# A nanobody against a clover RNase H domain

An aspartate on a loop just past a helix was the landmark of this site. In the starting model, arginines from CDR1 and CDR3 of the nanobody converged on it, while the rest of CDR3 reached across the helix to a neighbouring strand. The target was an RNase H type-1 domain-containing protein from Trifolium, and the sequence used may be a single domain of it. Every structure and every effect on binding described here was computed, not measured.

Target: MLVFWPRPSEDQVALNVDGSSYGNHGPAGYGGLIRNRQGLWISGFSGHINHADSLEAELLAIMHGLMLVWDYGYPNVSCISDCKNALRLIDLEPIFQPPKYIAIINAIQELISRDWNVSFVHTYREANQCADFMAKLGTKSMNNCFEIFTDIFLEPPTDLTSLLESDAEGTGYSRTNWTKARFCLGSCF

Starting nanobody: QVQLQQSGGGLVQAGGSLRLSCAASGRGFGSRTFGWFRQAPGKEREFVGGIDASGSSPTYADSVRGRFTISRDDAKATVYLQMNSLKPEDTAVYYCATTRLSQLSDDEEYYAIWGQGTQVTVSS

Residues are numbered sequentially along each chain, without an antibody numbering scheme. The aspartate was the target's Asp91; the helix carried Lys84, Leu87, Arg88 and Ile90, and the strand ran from Asn117 to His122. Each design was made from, and compared with, the baseline, meaning the best design up to that point.

## CDR3 across the strand and helix

S102G/Y111V was predicted to weaken binding severely, and no reliable complex emerged. The nanobody's Ser102 had hydrogen-bonded to the backbone of target Phe120 through both its main chain and its hydroxyl, while Tyr111 had used its backbone to bond to target Arg88. Glycine lacks the hydroxyl and may have loosened the loop, but either mutation could have been responsible.

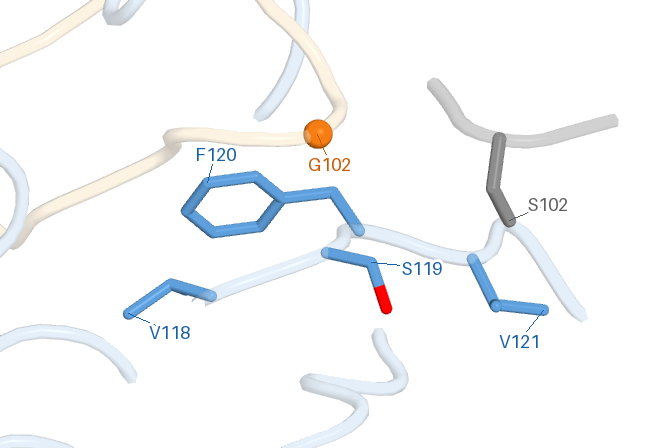
S102G overlaid on the baseline pose beside target Val118 to Val121, with the old side chain gray, the new one orange and target residues blue. In every panel, a dashed line is a polar contact in that particular model; only those that persist from model to model count as bonds in the text.

E109W was predicted to strengthen binding and became the baseline. Glu109 had offered only a backbone hydrogen bond to target Arg88. Tryptophan kept it, lay against Lys84 and Arg88, and hydrogen-bonded to Asn85 on the same helix. The long stems of lysine and arginine make a good bed for an indole ring, which plausibly helped in this setting.

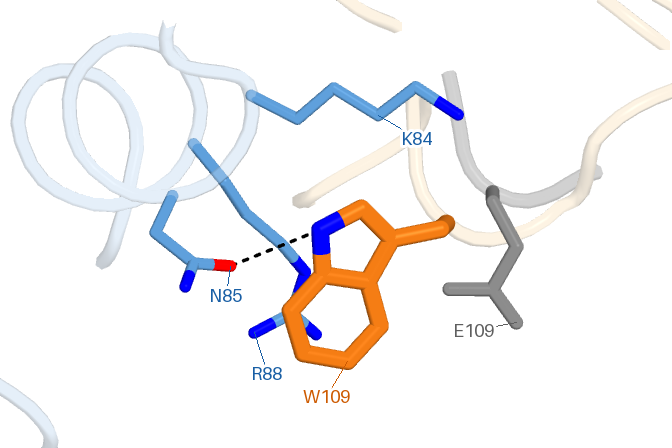
E109W with target Lys84, Asn85 and Arg88.

With W109N/A112L, predicted binding weakened sharply and the model no longer settled on a pose. Asparagine could not cover the helix as the indole had, and leucine added bulk where the nanobody's Ala112 had sat against target Asp91 and Leu92. Lost packing and crowding were both possible causes.

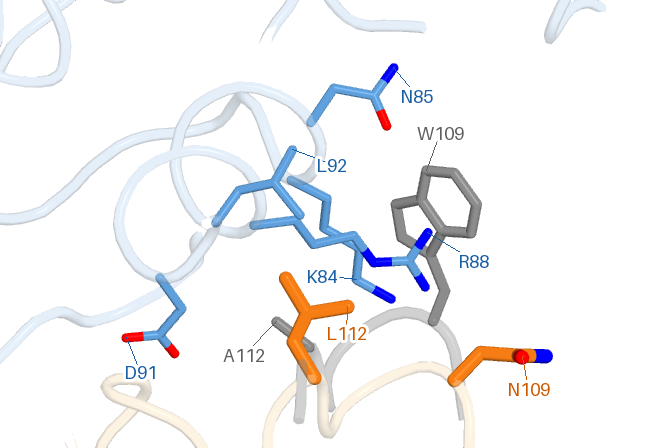
W109N/A112L with target Lys84, Asn85, Arg88, Asp91 and Leu92.

L101Y was predicted to weaken binding, although it touched more of the target. Leu101 had nestled among target Leu87, Phe120 and Val121. Tyrosine kept those partners, reached Lys84 and His122, and hydrogen-bonded to the backbone of Cys83. However, the nanobody's Arg100 lost its backbone bond to target Asp91, suggesting that the larger ring fitted only by displacing the loop.

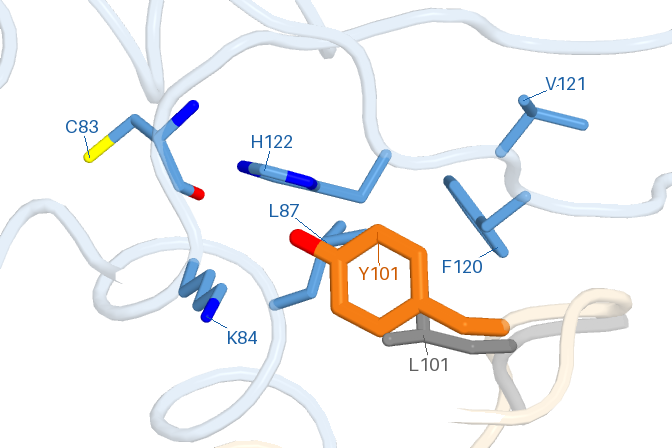
L101Y among target Cys83, Lys84, Leu87 and Phe120 to His122.

Y110Q left predicted binding essentially unchanged and was not kept. Tyr110 had rested on target Lys84 and His122 and hydrogen-bonded to the histidine, whereas glutamine only grazed Lys84. The tyrosine's contacts apparently brought little net benefit.

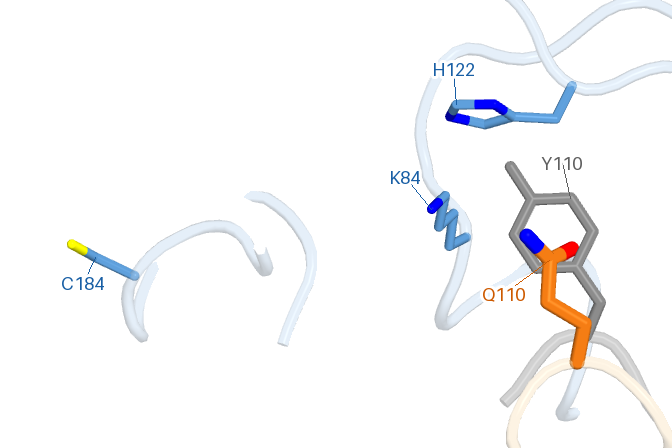
Y110Q near target Lys84, His122 and Cys184.

## The middle of CDR3 and the target's tail

For L104V/D106E, the prediction was again no appreciable change in binding, so the baseline stood. Leu104 had packed and paired backbones with target Leu185, and Asp106 had leaned on Arg182 and Phe183, all near the target's C-terminus. Neither replacement held a steady contact.

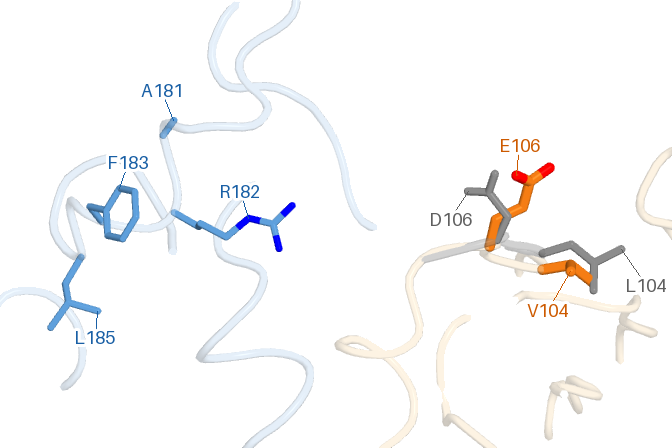
L104V/D106E beside target Ala181, Arg182, Phe183 and Leu185.

D106A alone was also predicted to be neutral and was set aside. Alanine gave up the contacts with target Arg182 and Phe183 at no evident cost. Together, these designs suggested that the tail was an incidental neighbour.

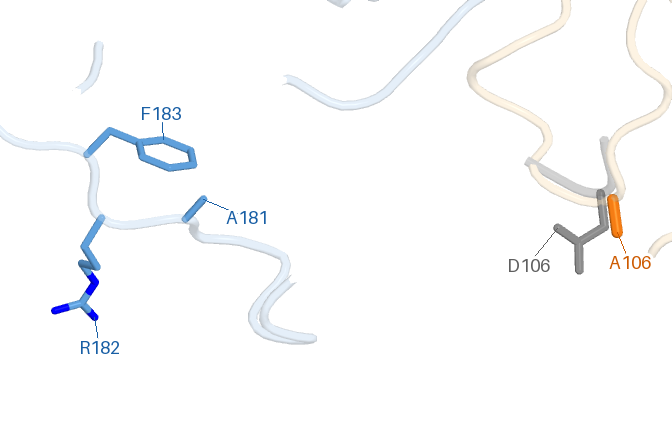
D106A beside target Ala181, Arg182 and Phe183.

## Around Asp91 and the Phe120 strand

R100V was predicted to strengthen binding and was carried forward. Arg100 had formed a salt bridge with target Asp91 and packed against it and Phe120. Valine sacrificed the bridge, but kept the packing and the backbone bond to Asp91 and also met Ile90. A compact hydrophobic group probably suited this largely nonpolar recess better than a long charged one.

The effects spread beyond that position. In CDR1, Arg27 and Ser31 gained hydrogen bonds to the backbones of target Ser113 and Val118, respectively, while the nanobody's Tyr110 switched its hydrogen bond from target His122 to Lys84.

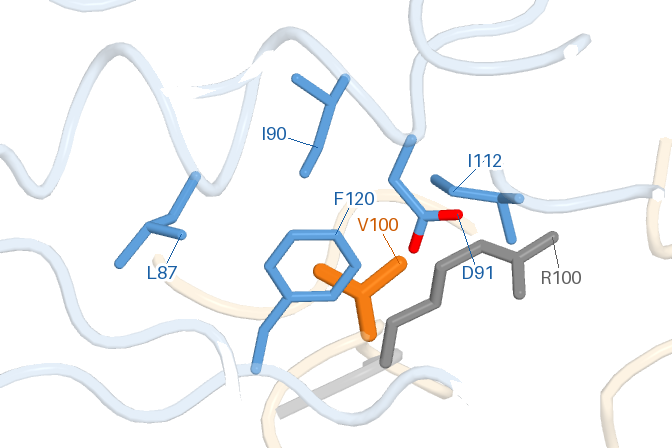
R100V with target Leu87, Ile90, Asp91, Ile112 and Phe120.

Q103S, in turn, was predicted to weaken binding. Gln103 had stretched over target Val121 and His122 to hydrogen-bond with the histidine's backbone. Serine, presumably too short, made no lasting contact, and the nanobody's Leu101 slipped off Val121 as well.

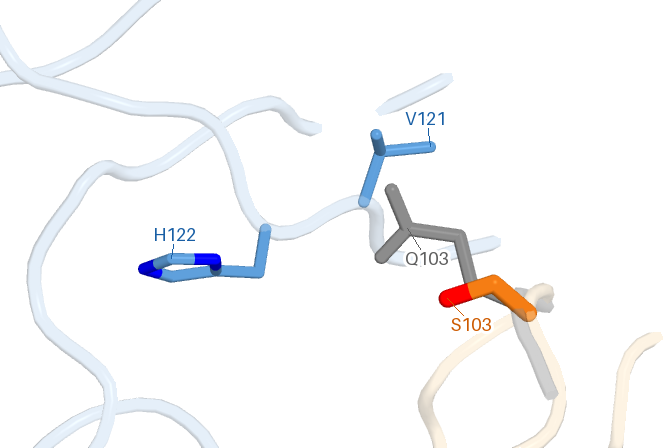
Q103S beside target Val121 and His122.

Predicted binding also weakened with V100G. Glycine retained the backbone bond to target Asp91 but lost the packing on Ile90, Asp91 and Phe120. The new CDR1 hydrogen bonds disappeared too, and a restored salt bridge from the nanobody's Asp107 to target Lys84 did not compensate. Valine thus seemed to contribute by filling the recess, beyond simply removing arginine.

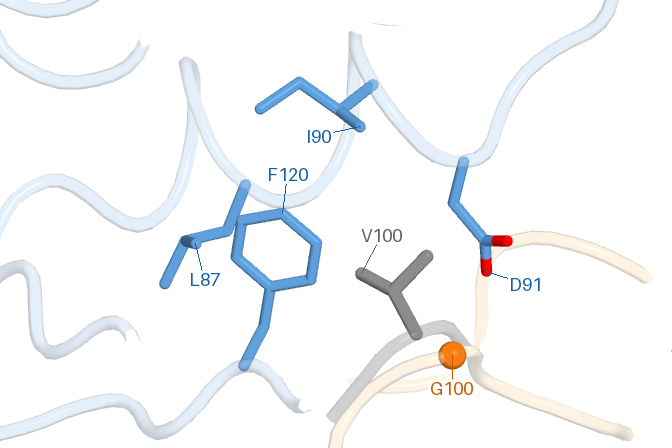
V100G with target Leu87, Ile90, Asp91 and Phe120.

T99L/Q103E was predicted to weaken binding drastically, leaving no credible docked arrangement. Thr99 had only brushed target Asp91, so leucine may have crowded that spot. Glutamate matched the length of Gln103 but lacked an amide to donate a hydrogen bond to the backbone of target His122. Their separate effects remained unknown.

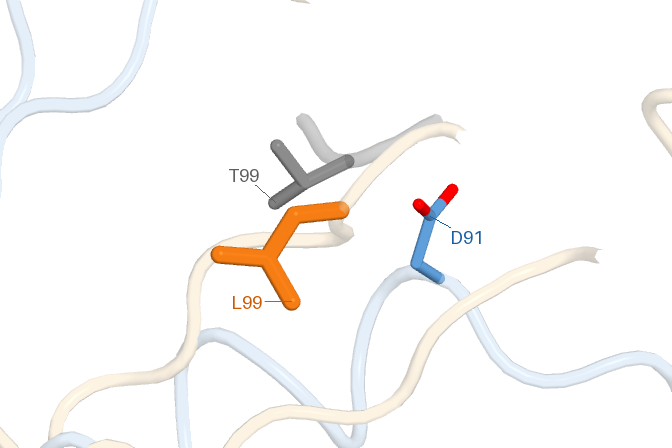
T99L overlaid on the baseline pose beside target Asp91.

## CDR1, CDR2 and the helix face

S31T/Y110W was predicted to strengthen binding and became the new baseline. Like Ser31, threonine hydrogen-bonded to the backbone of target Val118 and touched Ser119, but it also packed against Val118. Trp110 gave up the tyrosine's hydrogen bond to target Lys84 and lay across both Lys84 and His122. Both mutations added nonpolar surface, and neither could be credited alone.

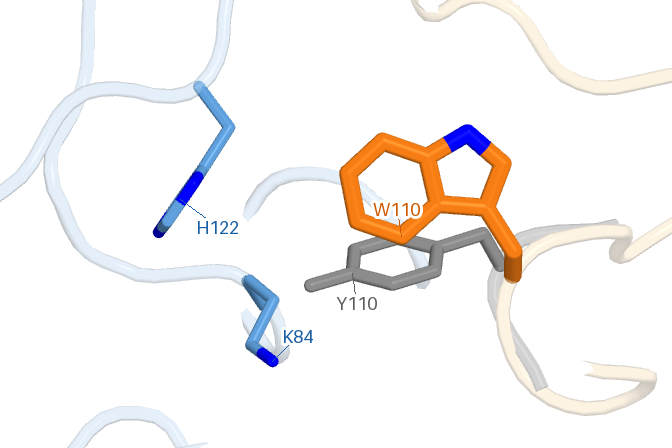
Y110W with target Lys84 and His122.

A large weakening of binding was predicted for R32Y/L101E, which yielded no trustworthy pose. Tyrosine could not reproduce the salt bridge from Arg32 to target Asp91, and glutamate put a charge where Leu101 had met target Leu87, Phe120 and Val121. Either was a plausible liability.

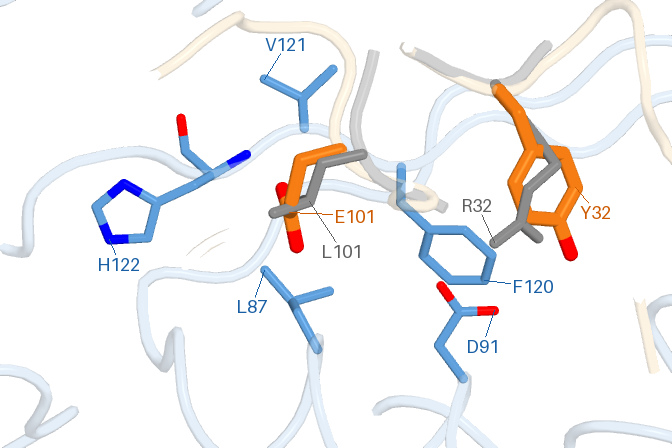
R32Y/L101E overlaid on the baseline pose with target Leu87, Asp91 and Phe120 to His122.

P58I, in CDR2, was predicted to strengthen binding and was retained. Neither proline nor isoleucine steadily touched the target, so the contacts offered no explanation.

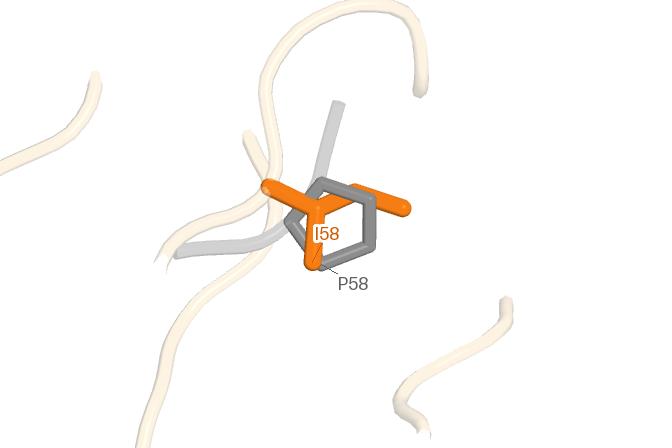
P58I, with no target residue close enough to be drawn.

T33S/W109E was predicted to strengthen binding and was adopted. Position 33 in CDR1 made no steady target contact before or after. The restored Glu109 gave up the indole's packing and kept the backbone bond to target Arg88, but now formed a salt bridge with Lys84, which it had not done at the start. The nanobody's Asp107 also bridged to that lysine, while Trp110 extended onto target Arg88 and Leu101 onto His122.

Since tryptophan had earlier beaten glutamate at 109, the preference may have depended on context, with Trp110 now covering the helix. A contribution from T33S could not be excluded.

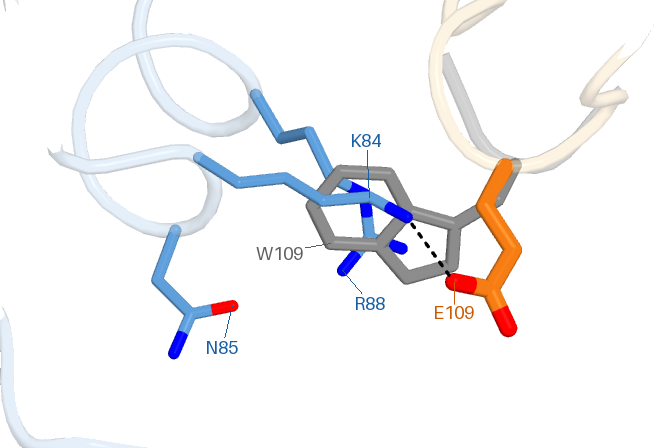
W109E with target Lys84, Asn85 and Arg88.

## The resulting complex

That design was the best overall, with a confidently modelled interface and much stronger predicted binding than the start. Its net mutations were S31T/T33S/P58I/R100V/Y110W.

Final nanobody: QVQLQQSGGGLVQAGGSLRLSCAASGRGFGTRSFGWFRQAPGKEREFVGGIDASGSSITYADSVRGRFTISRDDAKATVYLQMNSLKPEDTAVYYCATTVLSQLSDDEEWYAIWGQGTQVTVSS

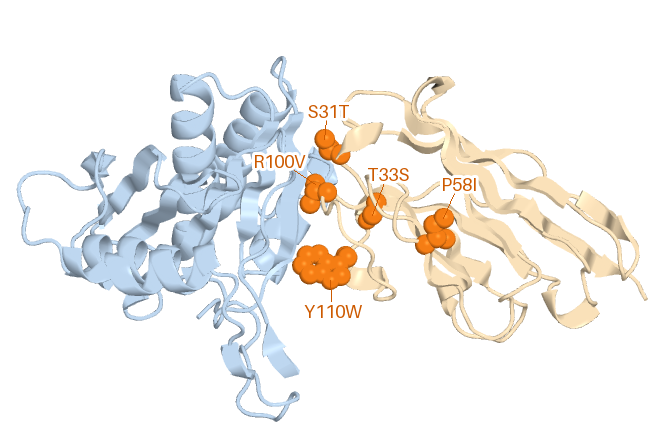
The whole final complex, with the target pale blue, the nanobody pale orange and side chains that differ from the start as orange spheres.

## What this target wants

The predictions favored a compact hydrophobic centre in CDR3: valine at 100 against target Ile90 and Phe120, and leucine at 101 on the strand. Beside these, they favored glutamine at 103, long enough to reach the backbone of target His122. Ser102 and Thr31 also hydrogen-bonded to that strand's backbone, and Arg32 paired with target Asp91, although none was tested alone.

On the helix, the favored designs placed a tryptophan over the stems of target Lys84 and Arg88. The best had it at 110, with acids at 107 and 109 meeting the lysine's charge. Isoleucine at 58 was preferred for unexplained reasons, and contacts with the target's tail appeared dispensable.

The predictions argued against arginine or glycine at 100, tyrosine at 101 and serine at 103. On the less direct evidence of paired mutations, they also discouraged a charge at 101 or 103, extra bulk at 99 or 112, and removing Arg32 or the Ser102 hydroxyl.